Sequence edits in an antibody Fv directed at a thioredoxin-like protein

Target, a thioredoxin-like fold domain-containing protein from Candidatus Altarchaeales: MATVLIEVFTSPTCTHCPAAVKATKELFRKHEELKKDVTWKEMSTGTPAGYNKARTYGISSVPTIILTNLKTNERFGVGGAPNDKKYIDMIYNALGKSPEKDAHKEIKKEHSENKSNNEGGLIDKFANLFR

Starting Fv: VH: QVQLQQSGAELVKPGASVKLSCKASGYTSTNFNSYWVKQRPGQGLEWIGEIDSEYDSTNFNEKFKSKATLTVDKSSSTAYMQLSSLTSEDSAVYYCTRPFFFDYWGQGTLVTVSA VL: DIQMTQSPASLSVSVGETVTITCRASENINNYLAWYQQKQGKSPQLLVYAASYLEDGVPSRFSGSGSGTQYSLKINSLQSEDFGSYYCQHYKTLPLTFGGGTKLEIK

The predicted pose of the binder on its target:
């Protein structure tokens, strides 16, 4: 079972959404090892399921990418189409893992149980924090 | 609750410009799409266009492409629409809306163009 | 551009009657269709999305149906608070377009 779910929110008329879907597809093509712990799907707001989840998450723009840790229910979000490095960093943060095996960088996460904010992210009502 | 608060009514002369604002509250995200809709008194709805705060990109109904300019201030969650070269045809209520299928609407801003 | 043809333009009916409003798209819109209600002096409000799904809080006497190019909004057992104007709108492609509206008057 996957530990992290990635939901790529789109709409039928969204001109920037194809790039976000493509970035996600290419990430998994290049990094097939991620499929062990991470799954993803497109969430079209043109459908009832996508619309209702977007409303539940408080999403106000597309494309929006939401990462949910299925064990902790923590959510993280970003608008747009991240490059591979940013996408992988987001995935490891959602997994609760260090993105680097090299110890040059101290890996001491500030983690709030309910809230922490990071620049340019979407904040879920359920206490999603990224730091 | 999501709320969209629009700027107050405008009374302007032909040929002038006006800038309307629409501020959102109740969202947790700083990125937003904002849409604008025109309604002449006693008449139907027309989509003017949209702006994406992440890309600062716009899409317009061709009818309004030379009439309307859309901008955003992401830090205040505020969208703006400037209407230029006003004529009596521009007298209307202008609504801002937010995604999806326009499920959130502002209260409307009445623009009256009077010679 | 996809044109939305809405009928009737106006309708005068009594409380308790059943009303059907129709909307024809100039091409297939794949159920990417919404219905709005606008009460006198108020902003429009979403009633139906994806052709047949009710927005939260909308009474079950409202129903949407249709596919392809033909869509309908039905109001069973009309209530006095249902008067106002109704609009369909597609969201399949840009530009987004509305039907011409239906003004519903209560006798």
């Amino acid at each position: 079972m996957a530990t992290v779910l990635i939901e790529v929110f789109t709409s039928p008329t969204c001109t920037h959404c194809p790039a976000a879907v493509k970035a996600t597809k290419e990430l998994f093509r290049k990094h097939e090892e991620l499929k062990k712990d991470v799954t993803w799907k497109e969430m079209s707001t043109g459908t009832p399921a996508g619309y209702n989840k977007a409303r539940t998450y408080g999403i106000s723009s597309v494309p929006t990418i939401i990462l949910t840790n299925l064990k902790t229910n923590e959510r993280f979000g970003v608008g747009g189409a991240p490059n591979d490095k940013k996408y992988i960093d987001m995935i490891y943060n959602a997994l609760g893992k260090s993105p680097e095996k090299d110890a040059h960088k101290e890996i001491k996460k500030e983690h709030s149980e309910n809230k922490s904010n990071n620049e340019g992210g979407l904040i879920d009502k359920f206490a999603n924090l990224f730091r | 609750q999501v709320q969209l608060q629009q700027s107050g009514a405008e009374l302007v002369k032909p040929g002038a410009s006006v800038k309307l604002s629409c501020k959102a509250s109740g969202y947790t995200s700083t990125n937003f799409n904002s849409y604008w809709v025109k309604q002449r008194p006693g008449q139907g709805l027309e989509w003017i266009g949209e702006i994406d705060s992440e890309y600062d990109s716009t899409n317009f109904n061709e009818k309004f492409k030379s009439k309307a300019t859309l901008t955003v201030d992401k830090s205040s969650s505020t969208a703006y629409m400037q209407l230029s070269s006003l004529t009596s045809e521009d007298s209307a209520v202008y609504y801002c809306t937010r995604p999806f299928f326009f499920d959130y609407w502002g209260q409307g801003t009445l623009v009256t163009v009077s010679a | 551009d996809i044109q939305m043809t809405q009928s009737p333009a106006s309708l005068s009916v009594s409380v308790g009657e059943t009303v059907t409003i129709t909307c024809r798209a100039s091409e297939n819109i794949n159920n990417y269709l919404a219905w709005y209600q606008q009460k006198q002096g108020k902003s429009p409000q979403l009633l139906v999305y994806a052709a047949s799904y009710l927005e939260d809080g909308v009474p079950s006497r409202f129903s949407g149906s249709g596919s392809g190019t033909q869509y309908s909004l039905k109001i069973n057992s009309l209530q006095s608070e249902d008067f106002g104007s109704y609009y369909c709108q597609h969201y399949k492609t840009l530009p987004l377009t509305f039907g011409g509206g239906t003004k519903l008057e209560i006798k």

Binder residues carry H: (heavy) or L: (light) and are numbered sequentially along each chain; target residues have no prefix. At the starting site, CDR-H1 meets the Ser60 to Val62 loop, CDR-H2 meets His16, and CDR-H3 lies against Thr45 and Tyr51. The light chain covers Pro12, Thr13 and the helix running from Pro48 to Arg55. Nothing here is measured: all structures and effects on binding are computed.

The first variant combines H:Y27F, L:Y32G and L:D56E, and is predicted to bind less strongly than the template (the best design so far, here the starting Fv). H:Phe27 still rests on Ser60, but glycine gives up the packing of L:Tyr32 against Pro12 and Gly46, and L:Glu56 lacks the aspartate's salt bridge to Arg55. Either loss could contribute.

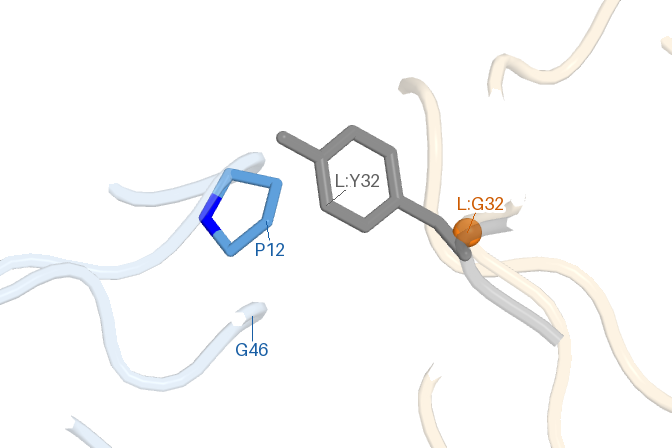
L:Y32G beside Pro12 and Gly46, with the old side chain gray, the new residue orange and the target blue. Only one of the repeated predictions is pictured each time, with dashes for its possible hydrogen bonds; a bond that most other predictions lack is treated as absent in the text.

H:N33Q with L:Y91E probably makes a better binder. H:Gln33 retains the asparagine's contact with Ser61 and hydrogen bond to the Val62 backbone, and adds a main-chain hydrogen bond with Ser60. L:Glu91 only grazes Pro12, where the tyrosine packed. Closer pairing with the Ser60 loop may explain the gain, although neither edit is tested alone. Both enter the template.

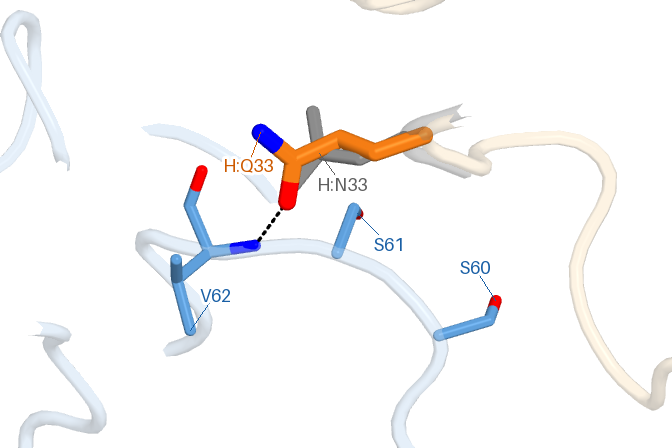
H:N33Q with Ser60, Ser61 and Val62.

Affinity with H:Y104A and L:Y49E is estimated to be lower than the template's. H:Tyr104 had only brushed Arg55, whereas L:Tyr49 lay against Pro48 and Tyr51 and hydrogen-bonded to Asn52. Glutamate keeps only the Tyr51 contact, and the Fv shifts. A flexible carboxylate is plausibly a poor substitute for a ring on this helix.

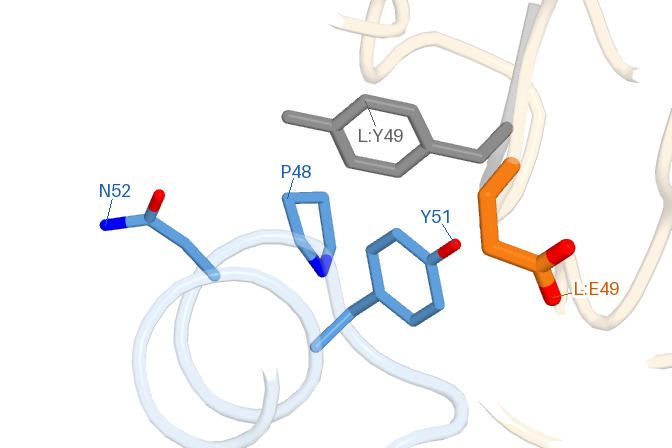
L:Y49E with Pro48, Tyr51 and Asn52.

The variant carrying L:A50L and L:T93M is predicted to bind far less strongly than the template. L:Ala50 had sat against Pro48, and L:Thr93 at the fringe of Thr13. Larger side chains might crowd these spots, but the variant cannot be placed reliably on the target, so the cause remains unclear.

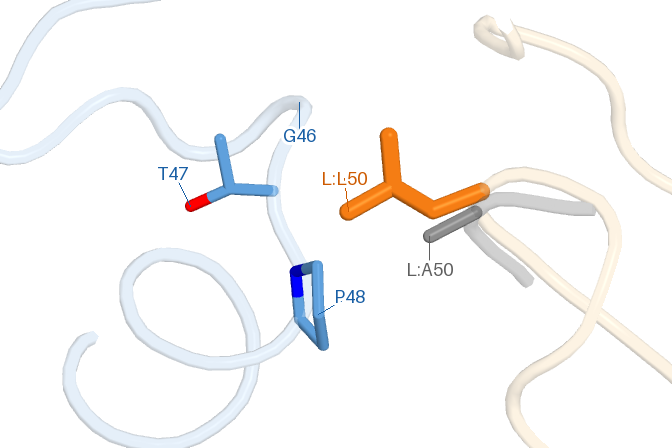
L:A50L, overlaid on the template's pose, with Gly46, Thr47 and Pro48.

H:F100K is expected to give a worse binder. The phenylalanine fills a pocket lined by Thr45, Tyr51, Ala54, Ile59, Ser61 and Val62, while lysine offers just a backbone hydrogen bond to Tyr51. A slender, charged side chain appears unable to replace the ring's broad nonpolar surface.

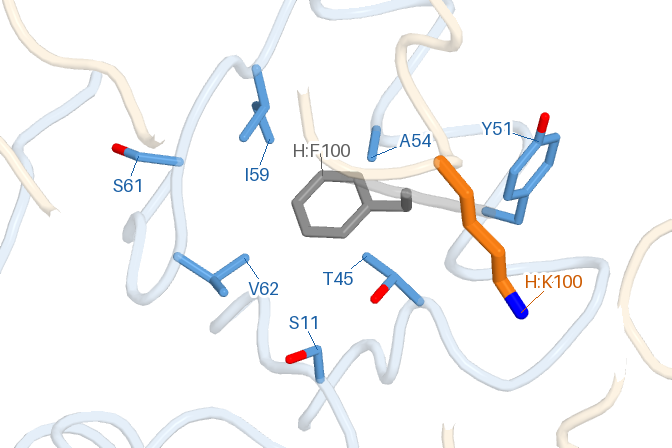
H:F100K with Thr45, Tyr51, Ala54, Ile59 and Val62.

The H:D103A variant has a higher estimated affinity than the template. Aspartate had packed against Tyr51 and formed a salt bridge with Arg55, while alanine scarcely reaches Tyr51, so the contacts do not explain the gain. Perhaps stripping water from the carboxylate costs more than the bridge repays. The edit is carried forward.

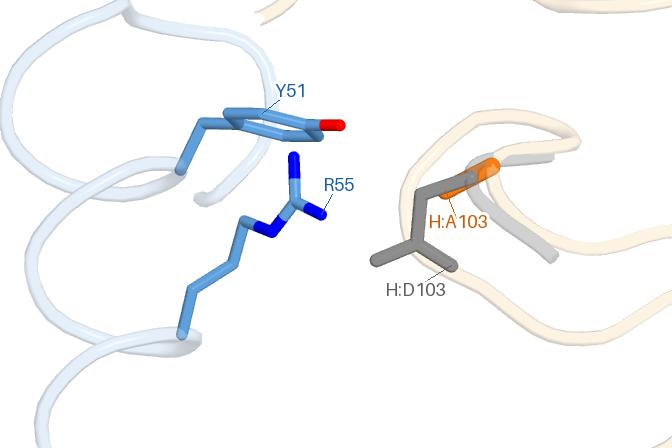
H:D103A with Tyr51 and Arg55.

With H:Y27L, modelled binding is about as strong as the template's. Leucine only skims Ser60, on which the tyrosine rests, suggesting that this ring contact contributes little. The template keeps H:Tyr27.

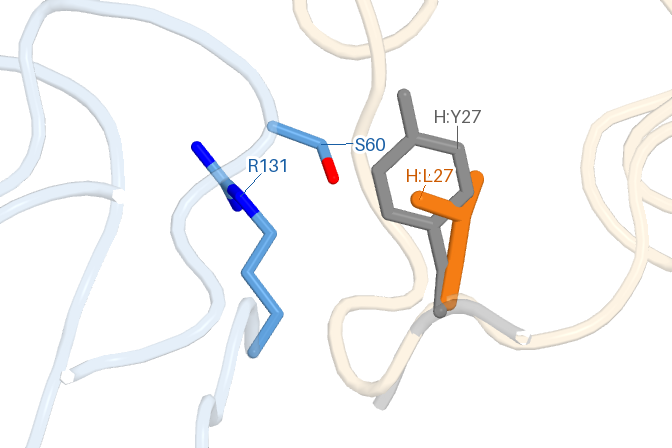
H:Y27L with Ser60 and Arg131.

Together, H:F100V, L:Y49F and L:Y53F are predicted to make a worse binder. Valine touches Thr45, Tyr51, Ala54 and Arg55 but no longer reaches Ile59, Ser61 or Val62. Both light-chain rings keep their packing, although L:Phe49 has no hydroxyl to bond with Asn52. An underfilled pocket, the missing bond or both may be responsible.

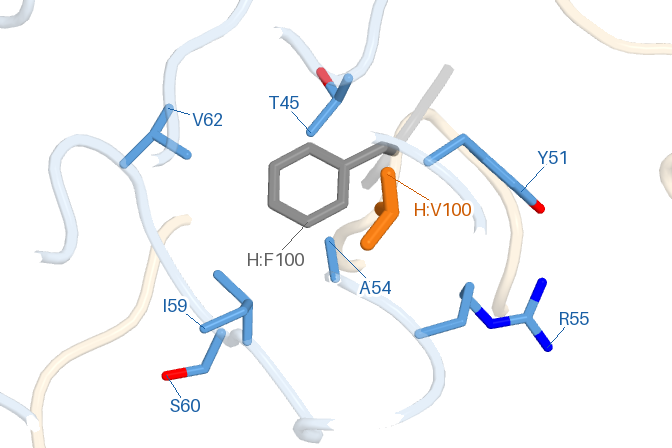
H:F100V with Thr45, Tyr51, Ala54, Arg55, Ile59 and Val62.

Estimated affinity with H:Y55F and L:Y49D falls far below the template's. H:Phe55 holds His16 and Pro63 but loses Gly80, and L:Asp49 loses Pro48 and Asn52. The Fv moves, and H:Asn31 and H:Gln33 give up their backbone bonds to Ser60. The resemblance to the L:Y49E variant suggests that acids suit this position poorly, though neither is tested alone.

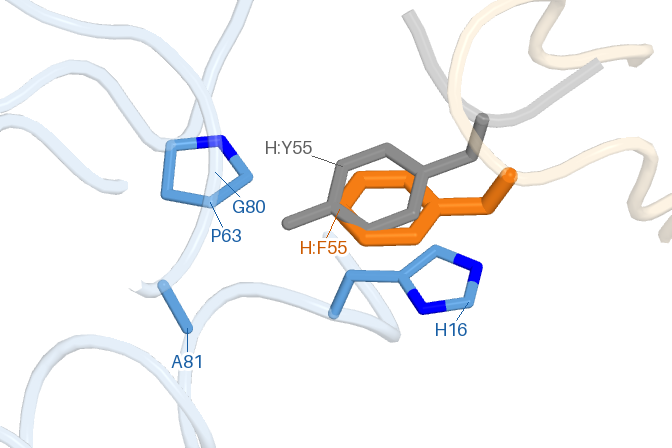
H:Y55F with His16, Pro63, Gly80 and Ala81.

The H:S29F variant is computed to bind far more weakly than the template. Serine touches Leu129, near the target's C terminus, whereas phenylalanine finds no stable partner. That loss hardly explains so large a drop; the bulky ring may disturb the shape of CDR-H1.

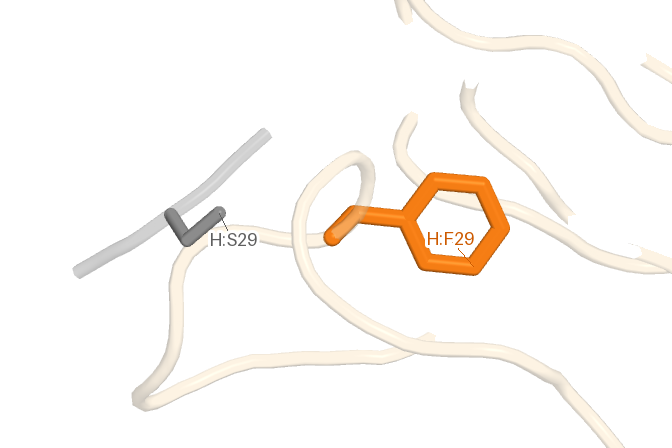
H:S29F, with the template overlaid on the variant's pose.

Combining H:T30S, H:E54V and H:P99F is expected to give a better binder. Where proline only grazed Ser60, H:Phe99 lies against Tyr51, Ala54, Arg55 and Ser60, and neighboring H:Phe100 also gains Ser60. H:Ser30, like the threonine, has no lasting contact, and H:Val54 meets Gly79 more lightly than glutamate did. A second ring bridging helix and loop is a plausible explanation, but the effects cannot be separated. All three edits join the template.

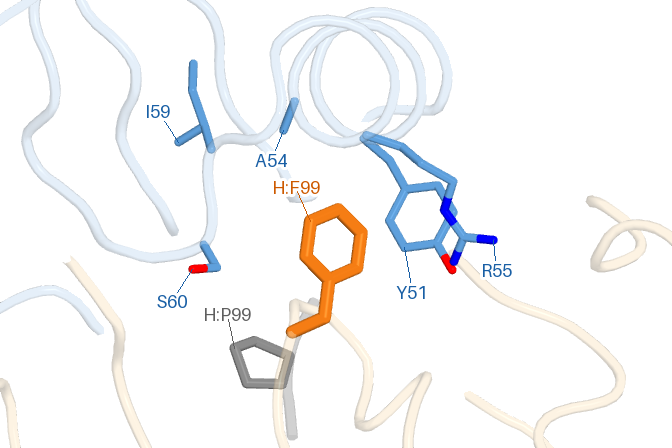
H:P99F with Tyr51, Ala54, Arg55, Ile59 and Ser60.

With H:Y55H, H:F99Y and L:E55Y, affinity is estimated to be far lower than the template's. H:His55 keeps His16 but loses Pro63, Gly80 and a hydrogen bond to the Ala81 backbone. H:Tyr99 leaves the helix to bond with Thr45 and rest on Ser60 and Val62, while H:Phe100 loses that loop. L:Tyr55 still touches Tyr51 but forfeits the hydrogen bond to it and the salt bridge to Arg55, which now pairs with L:Asp56. Any of these disruptions could matter.

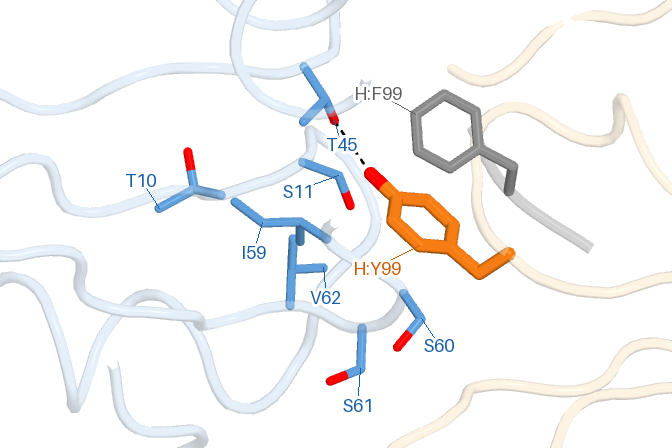
H:F99Y with Thr45, Ile59, Ser60, Ser61 and Val62.

Binding with H:N31G, L:E55R and L:L94T is predicted to be weaker than the template's. H:Gly31 preserves the backbone bond to Ser60, and L:Thr94 still meets Thr13. L:Arg55, however, loses the glutamate's links to Tyr51 and Arg55. Reversing the charge near the target's arginine is the likeliest cause, even though L:Asp56 again takes up a salt bridge.

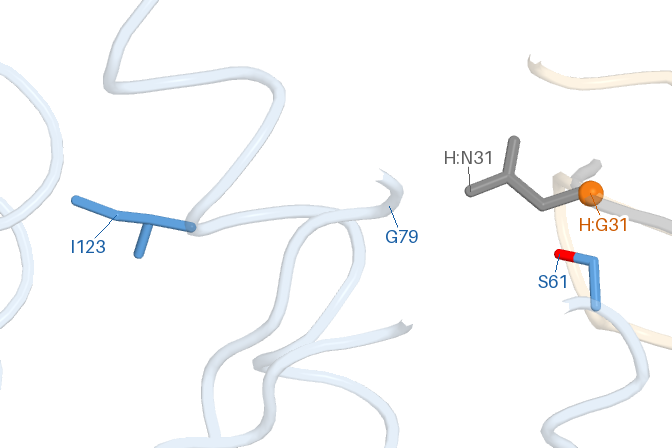
H:N31G with Ser61, Gly79 and Ile123.

H:F100Y is probably neutral for predicted binding. Tyrosine retains nearly all the phenylalanine's packing and adds hydrogen bonds to the backbone of Ile59 and Ser61. These may only repay the cost of burying a hydroxyl. The template keeps H:Phe100.

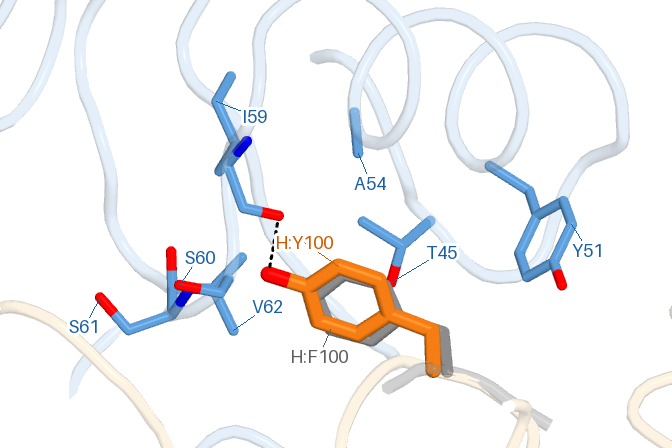
H:F100Y with Thr45, Tyr51, Ala54 and Ile59 to Val62.

The best design overall carries H:T30S, H:N33Q, H:E54V, H:P99F, H:D103A and L:Y91E. It is predicted to bind far better than the starting Fv, and its interface is modelled with confidence.

Final Fv: VH: QVQLQQSGAELVKPGASVKLSCKASGYTSSNFQSYWVKQRPGQGLEWIGEIDSVYDSTNFNEKFKSKATLTVDKSSSTAYMQLSSLTSEDSAVYYCTRFFFFAYWGQGTLVTVSA VL: DIQMTQSPASLSVSVGETVTITCRASENINNYLAWYQQKQGKSPQLLVYAASYLEDGVPSRFSGSGSGTQYSLKINSLQSEDFGSYYCQHEKTLPLTFGGGTKLEIK

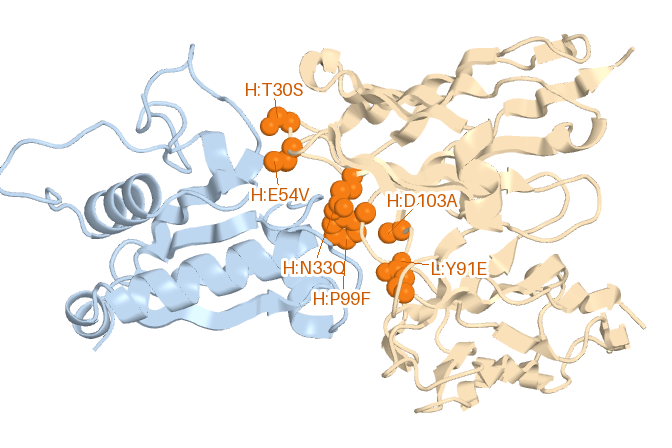
The final complex, with the target pale blue, the binder pale orange and side chains that differ from the start as orange spheres.

The predictions favor a binder that places aromatic rings between the Tyr51 helix and the Ser60 loop: phenylalanine at H:99 and phenylalanine or tyrosine at H:100, with alanine preferred to aspartate at H:103. H:Gln33 holds the loop through hydrogen bonds to its backbone, while L:Tyr49 and L:Glu55 supply the helix with a ring, a hydroxyl for Asn52 and a negative charge for Arg55. On the flanks, H:Tyr55 and L:Tyr32 appear worth keeping, and H:27 accepts leucine as well as tyrosine.

The predictions argue most directly against lysine at H:100 and phenylalanine at H:29. With less certainty, because the edits come in combination, they also disfavor a small side chain at H:100, tyrosine at H:99, acids at L:49, loss of the acid at L:55, and added bulk at L:50 and L:93.